A binder for this site on a bacterial cupin had to accommodate mixed chemistry: aromatic and aliphatic side chains lay among charged groups, and much of the surface was loop, with backbone groups that need either water or a hydrogen-bonding partner.

Target sequence: MVMVFLLPSYNGCNMIRRNISEMEGTAVEVDGAKGVTMKLLAGKEDGAPTFAMRHFLVESGGCTPKHEHPWEHEVLVLSGEGELECGGEVIAIRGGDGLFVPGDTLHQFRNTSENSMEFLCIVPVESPCGQCVPGS

Starting minibinder: SPEELKKEAMRLLDELARRFGYSEENRERIAKYIKMIAKNPKLMEKLIAVMREALQSPSGEASYKEVMSFFAQYMI

The predicted pose of the binder on its target:
């Protein structure tokens, strides 16, 4: 048996490091999505108790589903341009824009440009919900 | 198969809702999310594992939050 001695982490903690360029993305194959790839940068399985951080690439002409859910999004557009529809309002978005999408609000990101659009998206993985279940 | 995975997820939702008293609104919300991802077998297998773990939760709030955390992580 070959015993493998792994070098300890010099950070001395349970930190993780992921580089977008070194990851394979997962196609977002859900109803209403077109040309969307996700990379989970940090989340619950890494021991993150509060937030998950995701990278999204939206191809030219692509879009996320138009939907709503109880959790919010905090978004930074990393590159490219497109549109955000939120609560019936449509705004142009581009690299550098910080965005907040409230919970329970209908929204959709659309790449109406000829280039890819990338954004960082942060969501809660532990949300306060005193009324999620009757008597909870 | 996708059909079998969807059936199992819906069965687990019914069991969670019965055991923990999910509101009709919240049960319907989860059913809608299941339908949205039903064509993705890898996501469906992950969801099913999460739902099975959620059946062992200490409370209805904990079980619901665990399931909703999955959707928050993997939906946009």
């Amino acid at each position: 048996m070959v015993m493998v001695f792994l070098l300890p982490s010099y950070n001395g903690c349970n930190m993780i490091r992921r580089n977008i360029s070194e990851m394979e993305g997962t196609a977002v194959e859900v109803d209403g999505a077109k040309g969307v790839t996700m990379k989970l940068l940090a989340g619950k399985e890494d021991g993150a108790p509060t937030f998950a951080m995701r990278h999204f690439l939206v191809e030219s002409g692509g879009c996320t589903p138009k939907h709503e859910h109880p959790w919010e999004h905090e978004v930074l557009v990393l590159s490219g341009e497109g549109e955000l529809e939120c609560g019936g309002e449509v705004i142009a978005i581009r690299g550098g824009d910080g965005l907040f999408v409230p919970g329970d609000t209908l929204h959709q990101f659309r790449n109406t440009s000829e280039n890819s659009m990338e954004f960082l998206c942060i969501v809660p993985v532990e949300s306060p919900c005193g009324q999620c279940v009757p008597g909870s | 198969s996708p059909e079998e995975l969807k059936k199992e997820a819906m069965r687990l939702l019914d069991e969670l809702a019965r055991r923990f008293g999910y509101s009709e609104e919240n049960r319907e919300r989860i059913a809608k999310y299941i339908k949205m991802i039903a064509k993705n077998p890898k996501l469906m297998e992950k969801l099913i594992a999460v739902m099975r773990e959620a059946l062992q939760s200490p409370s209805g709030e904990a079980s619901y939050k665990e399931v909703m955390s999955f959707f928050a992580q993997y939906m946009i």

All structures and binding outcomes were computational predictions, and none was measured. Each mutant was compared with its parent, the best design up to that point, and was carried forward only where stated. Mutations and helix numbers refer to the binder.

## Mutant 1

The p.Arg29Tyr/p.Phe70Val mutant gave a predicted loss. In the parent, Arg29 in helix 2 rested on target Pro70, while Phe70 in helix 4 had no persistent target contact. The mutant could not be placed reliably, leaving the cause unresolved.

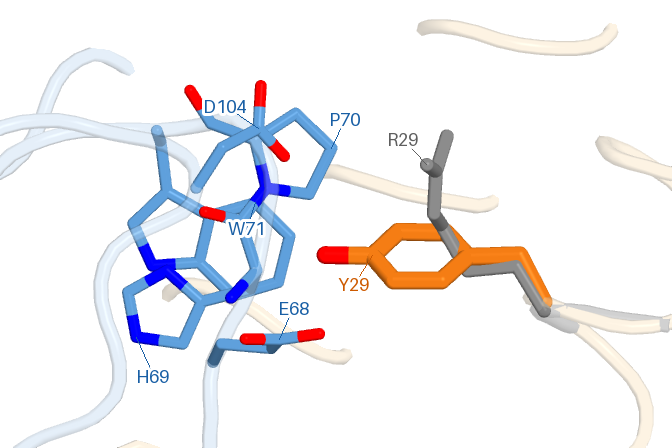
Mutation p.Arg29Tyr, overlaid on the parent's pose near target Pro70 and Asp104, with the old side chain gray, the new one orange and target residues blue. Each close-up shows one of several predicted models, with close polar atoms joined by dashes; the description keeps to bonds found in a majority of the models.

## Mutant 2

Predicted affinity was essentially unchanged by p.Arg29Val/p.Tyr64Phe. Val29 no longer reached target Pro70. In helix 4, Phe64 kept the tyrosine's contact with target Cys132 but not Cys129. Neither the long arginine nor the tyrosine hydroxyl appeared essential.

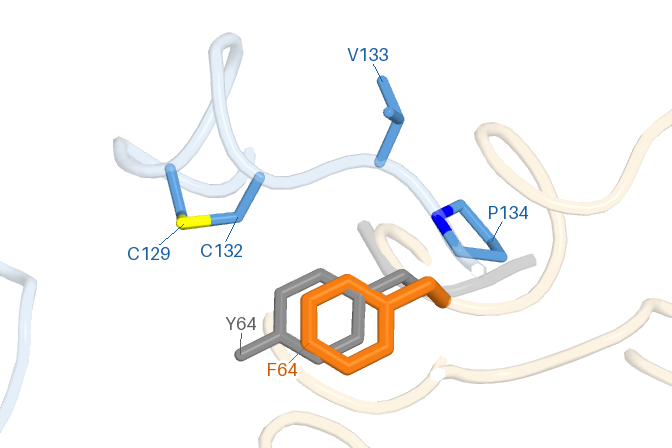
Mutation p.Tyr64Phe beside target Cys129 and Cys132.

## Mutant 3

Combining p.Tyr33Phe/p.Tyr74Gln produced a large predicted loss. Tyr33 in helix 2 had lain against target Trp71, and Tyr74 in helix 4 against target Leu40. Glutamine offers less nonpolar surface than tyrosine, but without a dependable pose neither mutation could be blamed.

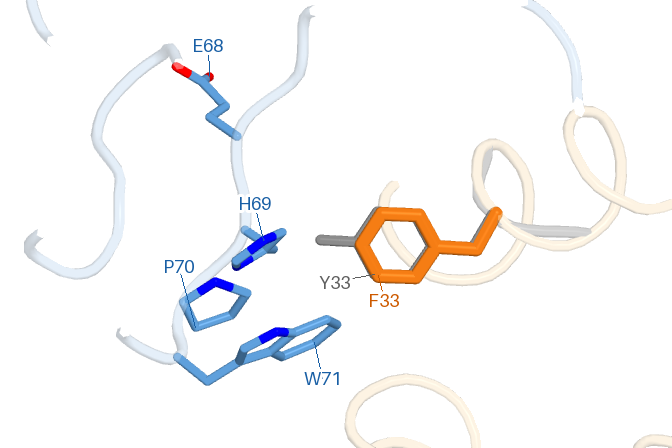
Mutation p.Tyr33Phe, overlaid on the parent's pose near target Pro70 and Trp71.

## Mutant 4

The p.Ala72Gln/p.Tyr74Glu pair was predicted to impair binding severely. Ala72 in helix 4 had touched target Trp71 and hydrogen-bonded through its backbone to target Arg54. No reliable pose emerged; crowding at position 72 and a charge near target Leu40 were both possible causes.

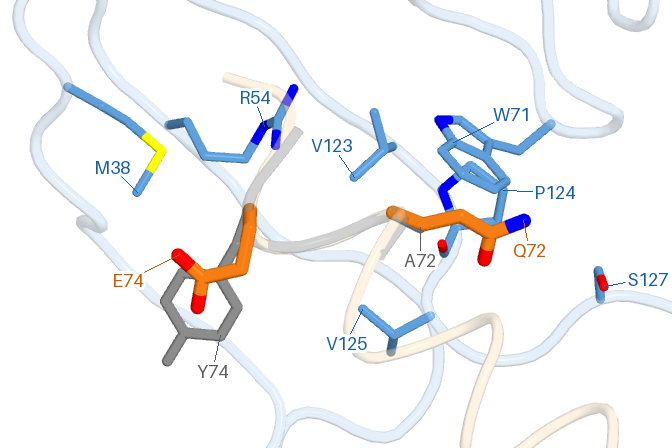
Mutations p.Ala72Gln/p.Tyr74Glu, overlaid on the parent's pose near target Met38, Arg54 and Trp71.

## Mutant 5

With p.Lys39Leu/p.Tyr74Met, predicted affinity decreased sharply. Lys39, in a binder loop, had made no lasting target contact, and methionine preserved nonpolar character where Tyr74 had met target Leu40. The binding mode was uncertain, and the contacts did not explain the loss.

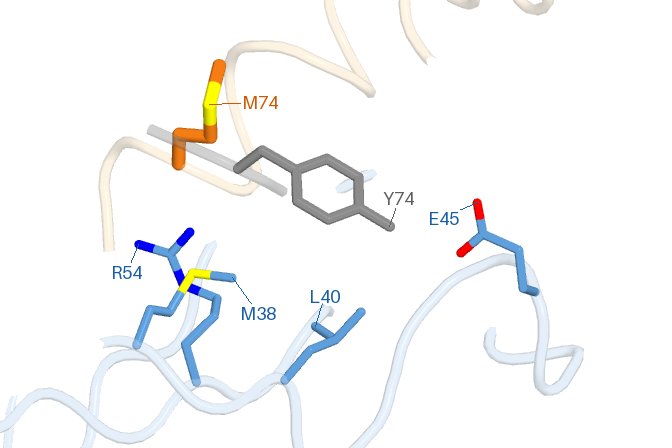
Mutation p.Tyr74Met, overlaid on the parent's pose near target Met38 and Leu40.

## Mutant 6

The p.Tyr22Leu/p.Lys65Arg mutant gave a predicted gain and became the parent. In a binder loop, Leu22 settled against target Pro134, which tyrosine had only grazed. In helix 4, Arg65 contacted target Cys132, whereas lysine had formed a salt bridge with target Glu126. Better nonpolar packing may have outweighed that exposed ion pair.

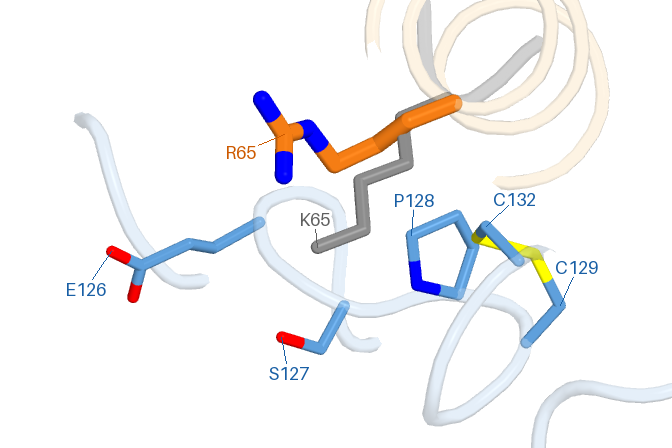
Mutation p.Lys65Arg beside target Glu126 and Cys132.

## Mutant 7

Introducing p.Glu25Lys/p.Ile76Pro was predicted to strengthen binding, and both mutations were retained. Position 25 in helix 2 only brushed target Ser136 before and after. Like isoleucine, the C-terminal Pro76 contacted target Val28, Phe56 and Pro65, but it exchanged target Val36 and Thr64 for Val30, and its backbone hydrogen bond moved from target His73 to His67. The compact ring plausibly suited this hydrophobic pocket, although its contribution was not isolated.

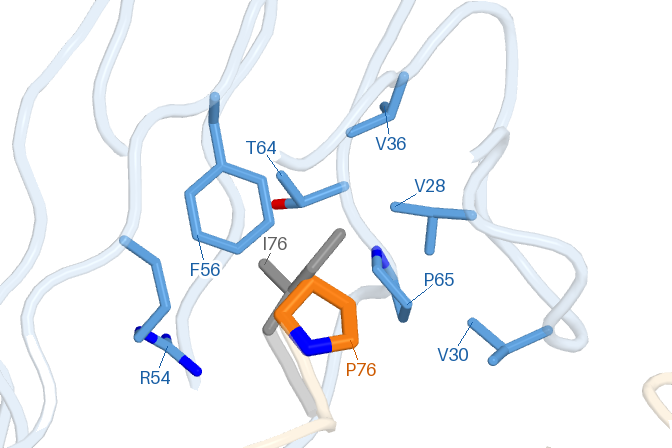
Mutation p.Ile76Pro among target Val28, Val30, Phe56 and Pro65.

## Mutant 8

The p.Arg29Tyr/p.Lys35Arg combination was predicted to weaken binding. Tyr29 kept target Pro70 and added packing on His69 and a hydrogen bond to Asp104, while Arg35 in helix 2 just reached target Asp31. However, binder Tyr64, Tyr74 and Met75 lost target Pro134, Leu40 and Trp71, respectively, suggesting that the new contacts cost fit elsewhere.

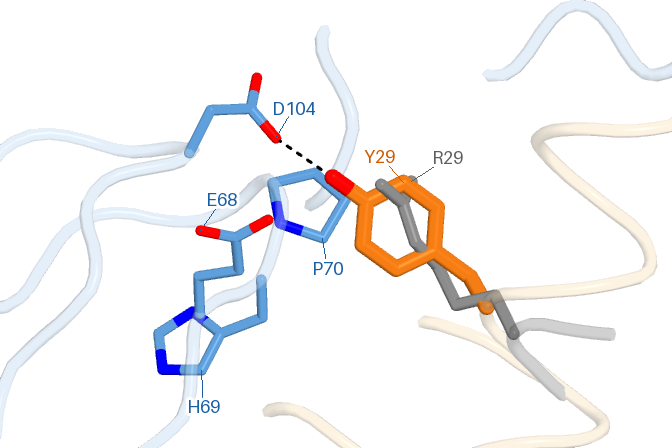
Mutation p.Arg29Tyr beside target His69, Pro70 and Asp104.

## Mutant 9

A large predicted loss followed p.Arg29Tyr/p.Ala72Ile. Tyr29 made only marginal contacts. Ile72 preserved the alanine's interactions and also reached target Val123, Glu126 and Ser127, but binder Ser23 and Asn26 lost their hydrogen bonds to the target Pro134 backbone. The added bulk may have displaced the target's C-terminal loop.

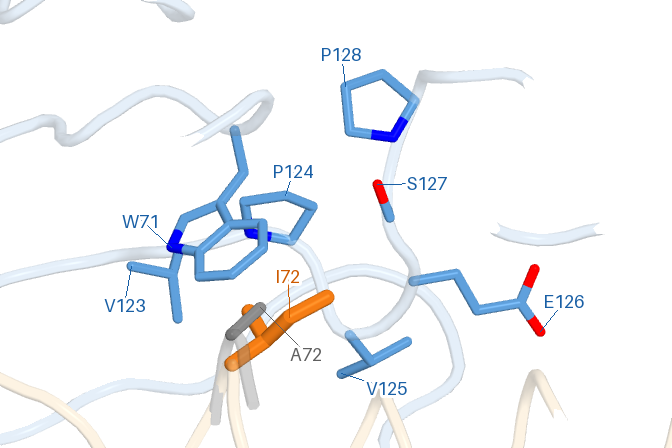
Mutation p.Ala72Ile beside target Trp71, Val123 and Ser127.

## Mutant 10

Predicted affinity decreased greatly with p.Lys35Arg/p.Ala72Ile. Neither residue at position 35 held a target contact. Ile72 again pressed against the target between Val123 and Ser127, and binder Ser23 released target Pro134 and Gly135. The recurrence with a different partner mutation implicated the isoleucine.

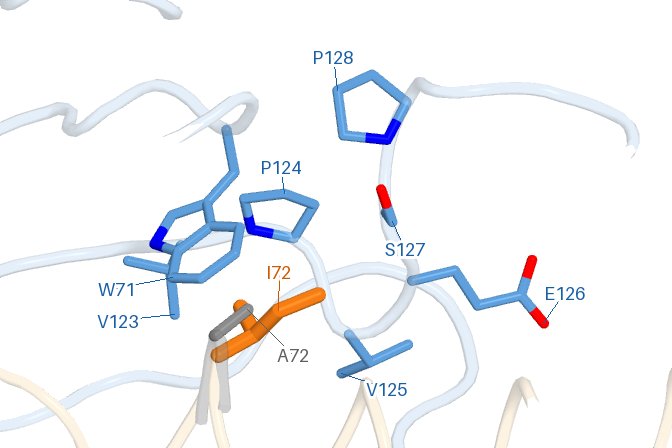
Mutation p.Ala72Ile beside target Trp71 and the Val123 to Pro128 segment.

## Mutant 11

The p.Gln56Lys/p.Glu66Ala mutant left predicted binding about the same. Position 56 in helix 3 stayed clear of the target, and Ala66 in helix 4 gave up only a glancing contact with target Lys44. Both positions seemed peripheral.

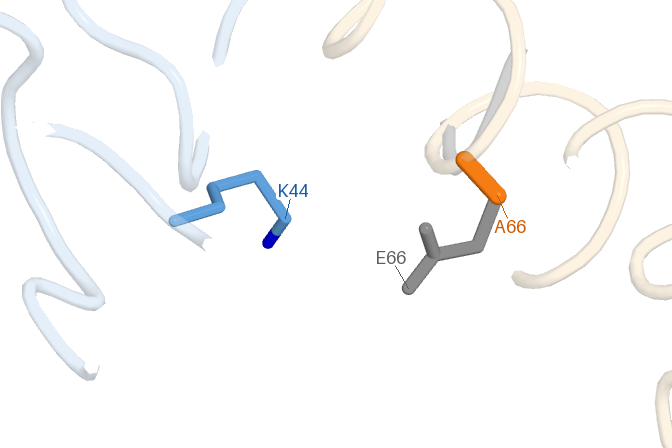
Mutation p.Glu66Ala near target Lys44.

## Mutant 12

Together, p.Asn26Ile/p.Tyr64Lys were predicted to impair binding. Asn26 in helix 2 had hydrogen-bonded to the backbone of target Val133 and Pro134, which an isoleucine side chain cannot do. Tyr64 had covered those residues and target Cys129 and Cys132. Neither replacement maintained contact, probably loosening the hold on this loop.

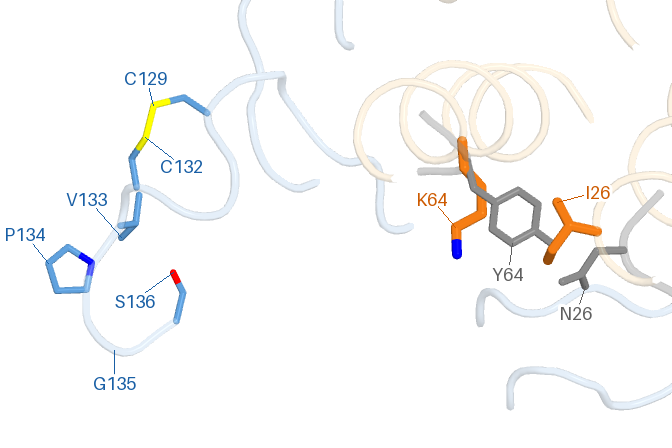
Mutations p.Asn26Ile/p.Tyr64Lys beside target Cys129, Cys132, Val133 and Pro134.

## Mutant 13

For p.Tyr33Gly/p.Ala72Pro, the outcome was a predicted loss. Gly33 abandoned target Trp71, while Pro72 kept the alanine's contacts and added target Val123 and Ser127. The hydrogen bonds to target Pro134 again disappeared. Both glycine and proline can also destabilize helices, so either mutation could have contributed.

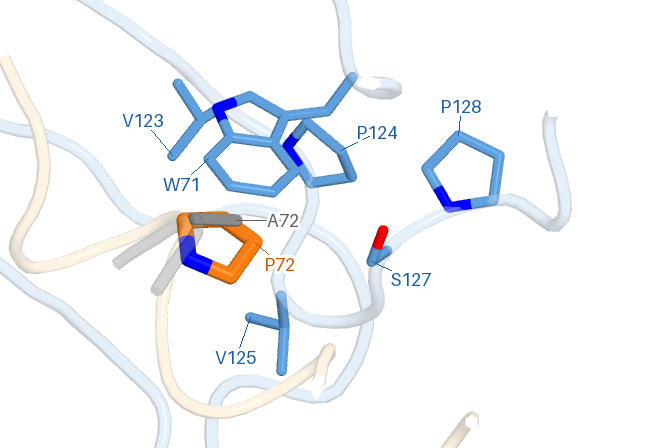
Mutation p.Ala72Pro beside target Trp71, Val123 and Ser127.

## Mutant 14

Little changed in predicted affinity with p.Ser23Glu/p.Tyr74Phe. In the binder loop, Glu23 retained the serine's contact with target Gly135 and its hydrogen bond to target Pro134, which involved only backbone atoms. Phe74 forfeited a hydrogen bond to target Glu45 but packed against target Met38 as well as Leu40, perhaps compensating.

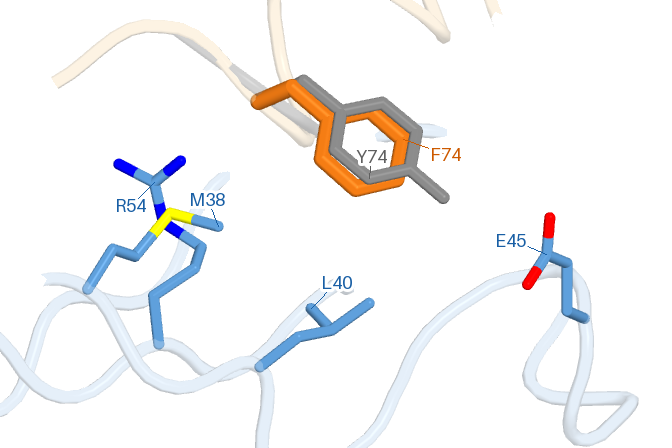
Mutation p.Tyr74Phe beside target Met38, Leu40 and Glu45.

## Mutant 15

The p.Leu47Val/p.Met75Leu mutant was predicted to improve binding and became the parent. Position 47 in helix 3 remained off the interface. In the C-terminal tail, Leu75 reproduced the methionine's packing on target Trp71 and backbone hydrogen bond to target Arg54. These unchanged contacts did not explain the gain, though leucine's lower flexibility may have helped.

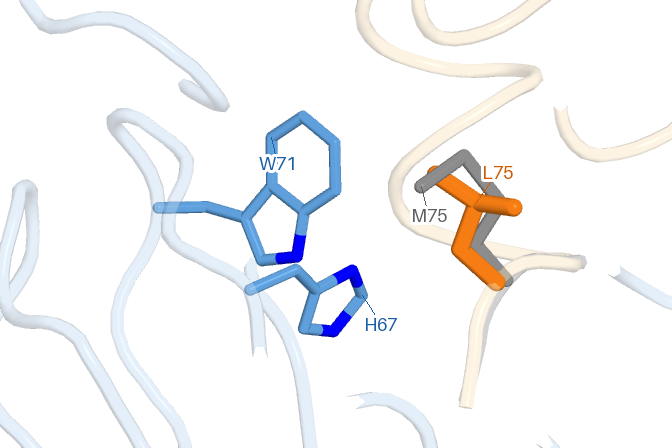
Mutation p.Met75Leu beside target His67 and Trp71.

## Mutant 16

Binding was predicted to weaken greatly with p.Ala72Ile/p.Gln73Leu. Ile72 again reached target Val123, Glu126 and Ser127, while binder Ser23 and Asn26 lost hydrogen bonds to the target's C-terminal loop. In helix 4, Leu73 kept target Leu40 and Arg54 but lacked the glutamine's packing on target Ala52 and hydrogen bonds to target Glu45 and the Lys44 backbone.

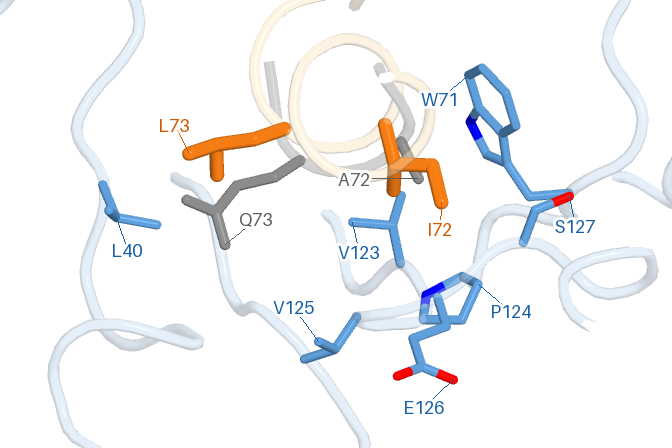
Mutations p.Ala72Ile/p.Gln73Leu beside target Leu40, Trp71 and Val123.

## Mutant 17

Pairing p.Arg29Tyr/p.Gln73Leu gave a large predicted loss. Tyr29 spread over target Glu68, His69 and Pro70 and hydrogen-bonded to target Asp104, while Leu73 again lacked the bonds to target Lys44 and Glu45. The loss exceeded that of mutant 8, consistent with an important role for the glutamine amide.

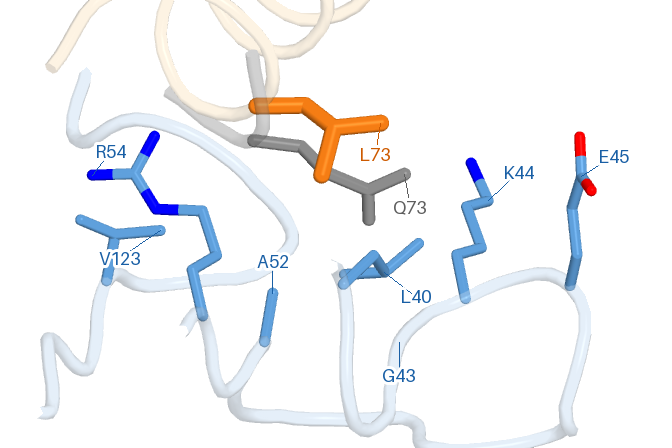
Mutation p.Gln73Leu beside target Leu40, Lys44 and Glu45.

## Mutant 18

On the current parent, p.Arg29Tyr/p.Lys35Arg decreased predicted affinity. Tyr29 merely preserved contact with target Pro70, and Arg35, like lysine, skimmed target Asp31. Binder Tyr64 lost target Val133 and Pro134, again suggesting a poorer fit away from the mutations.

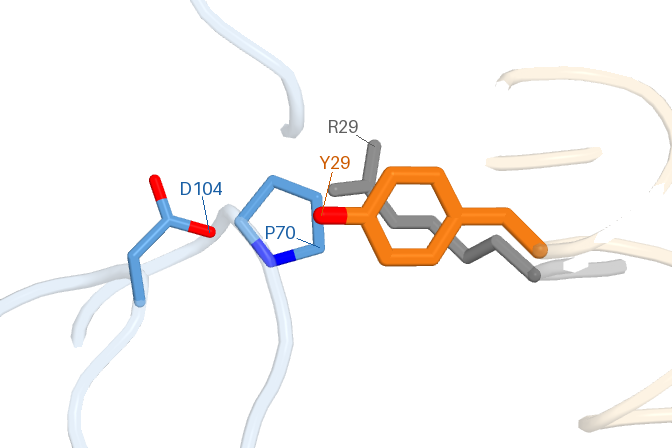
Mutation p.Arg29Tyr near target Pro70 and Asp104.

## Mutant 19

The p.Arg65Val/p.Tyr74Met mutant was approximately neutral for predicted binding. Val65 kept target Cys132 but lost the arginine's contact with target Pro128 and hydrogen bond to the Glu126 backbone. Met74 retained target Met38 without bonding to Glu45. Methionine was thus tolerated here, so the loss in mutant 5 may have reflected p.Lys39Leu or the earlier background.

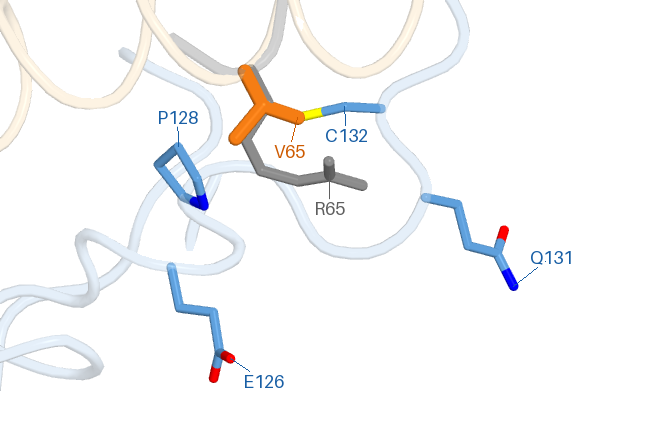
Mutation p.Arg65Val beside target Glu126, Pro128 and Cys132.

## Overall design and interface preferences

The best design was mutant 15, carrying p.Tyr22Leu/p.Glu25Lys/p.Leu47Val/p.Lys65Arg/p.Met75Leu/p.Ile76Pro. It showed a large predicted gain over the starting binder, with a confidently modelled interface.

Final sequence: SPEELKKEAMRLLDELARRFGLSEKNRERIAKYIKMIAKNPKLMEKVIAVMREALQSPSGEASYREVMSFFAQYLP

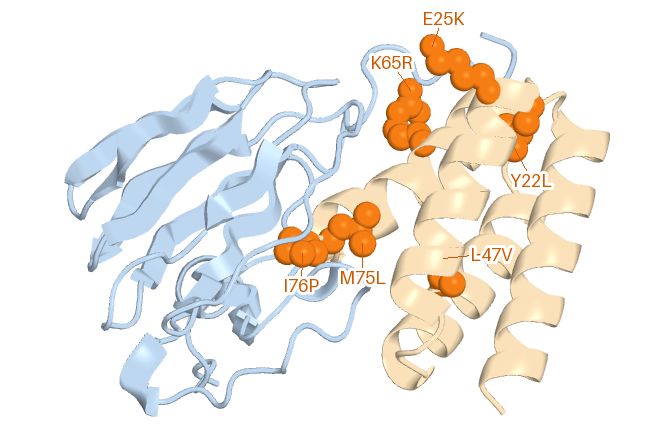
The final complex, with the target pale blue, the binder pale orange and side chains that differ from the start shown as orange spheres.

Because mutations were made in pairs, preferences at single positions remained inferences. At the core, the predictions favored a small residue at binder position 72 and a hydrogen-bonding glutamine at 73, facing target Lys44 and Glu45. Backbone groups of binder residues 72, 73 and 75 engaged target Arg54. Binder Tyr33, Met68, Phe71 and Leu75 supplied nonpolar surface around target Trp71, and Pro76 occupied the pocket at target Val28, Val30 and Phe56.

Along the target's C-terminal loop, the predictions favored leucine at binder position 22, an aromatic ring at 64, and backbone-directed hydrogen bonds from Ser23 and Asn26. Position 65 accepted arginine or valine. Position 74 accepted tyrosine, phenylalanine or, in the last parent, methionine against target Met38.

The predictions disfavored every mutant that enlarged Ala72, replaced Gln73 or Tyr33, put tyrosine at 29, put glutamine or glutamate at 74, or removed Asn26 and Tyr64 together. Extra local contacts repeatedly failed to improve predicted binding when the hold on the target's C-terminal loop was loosened.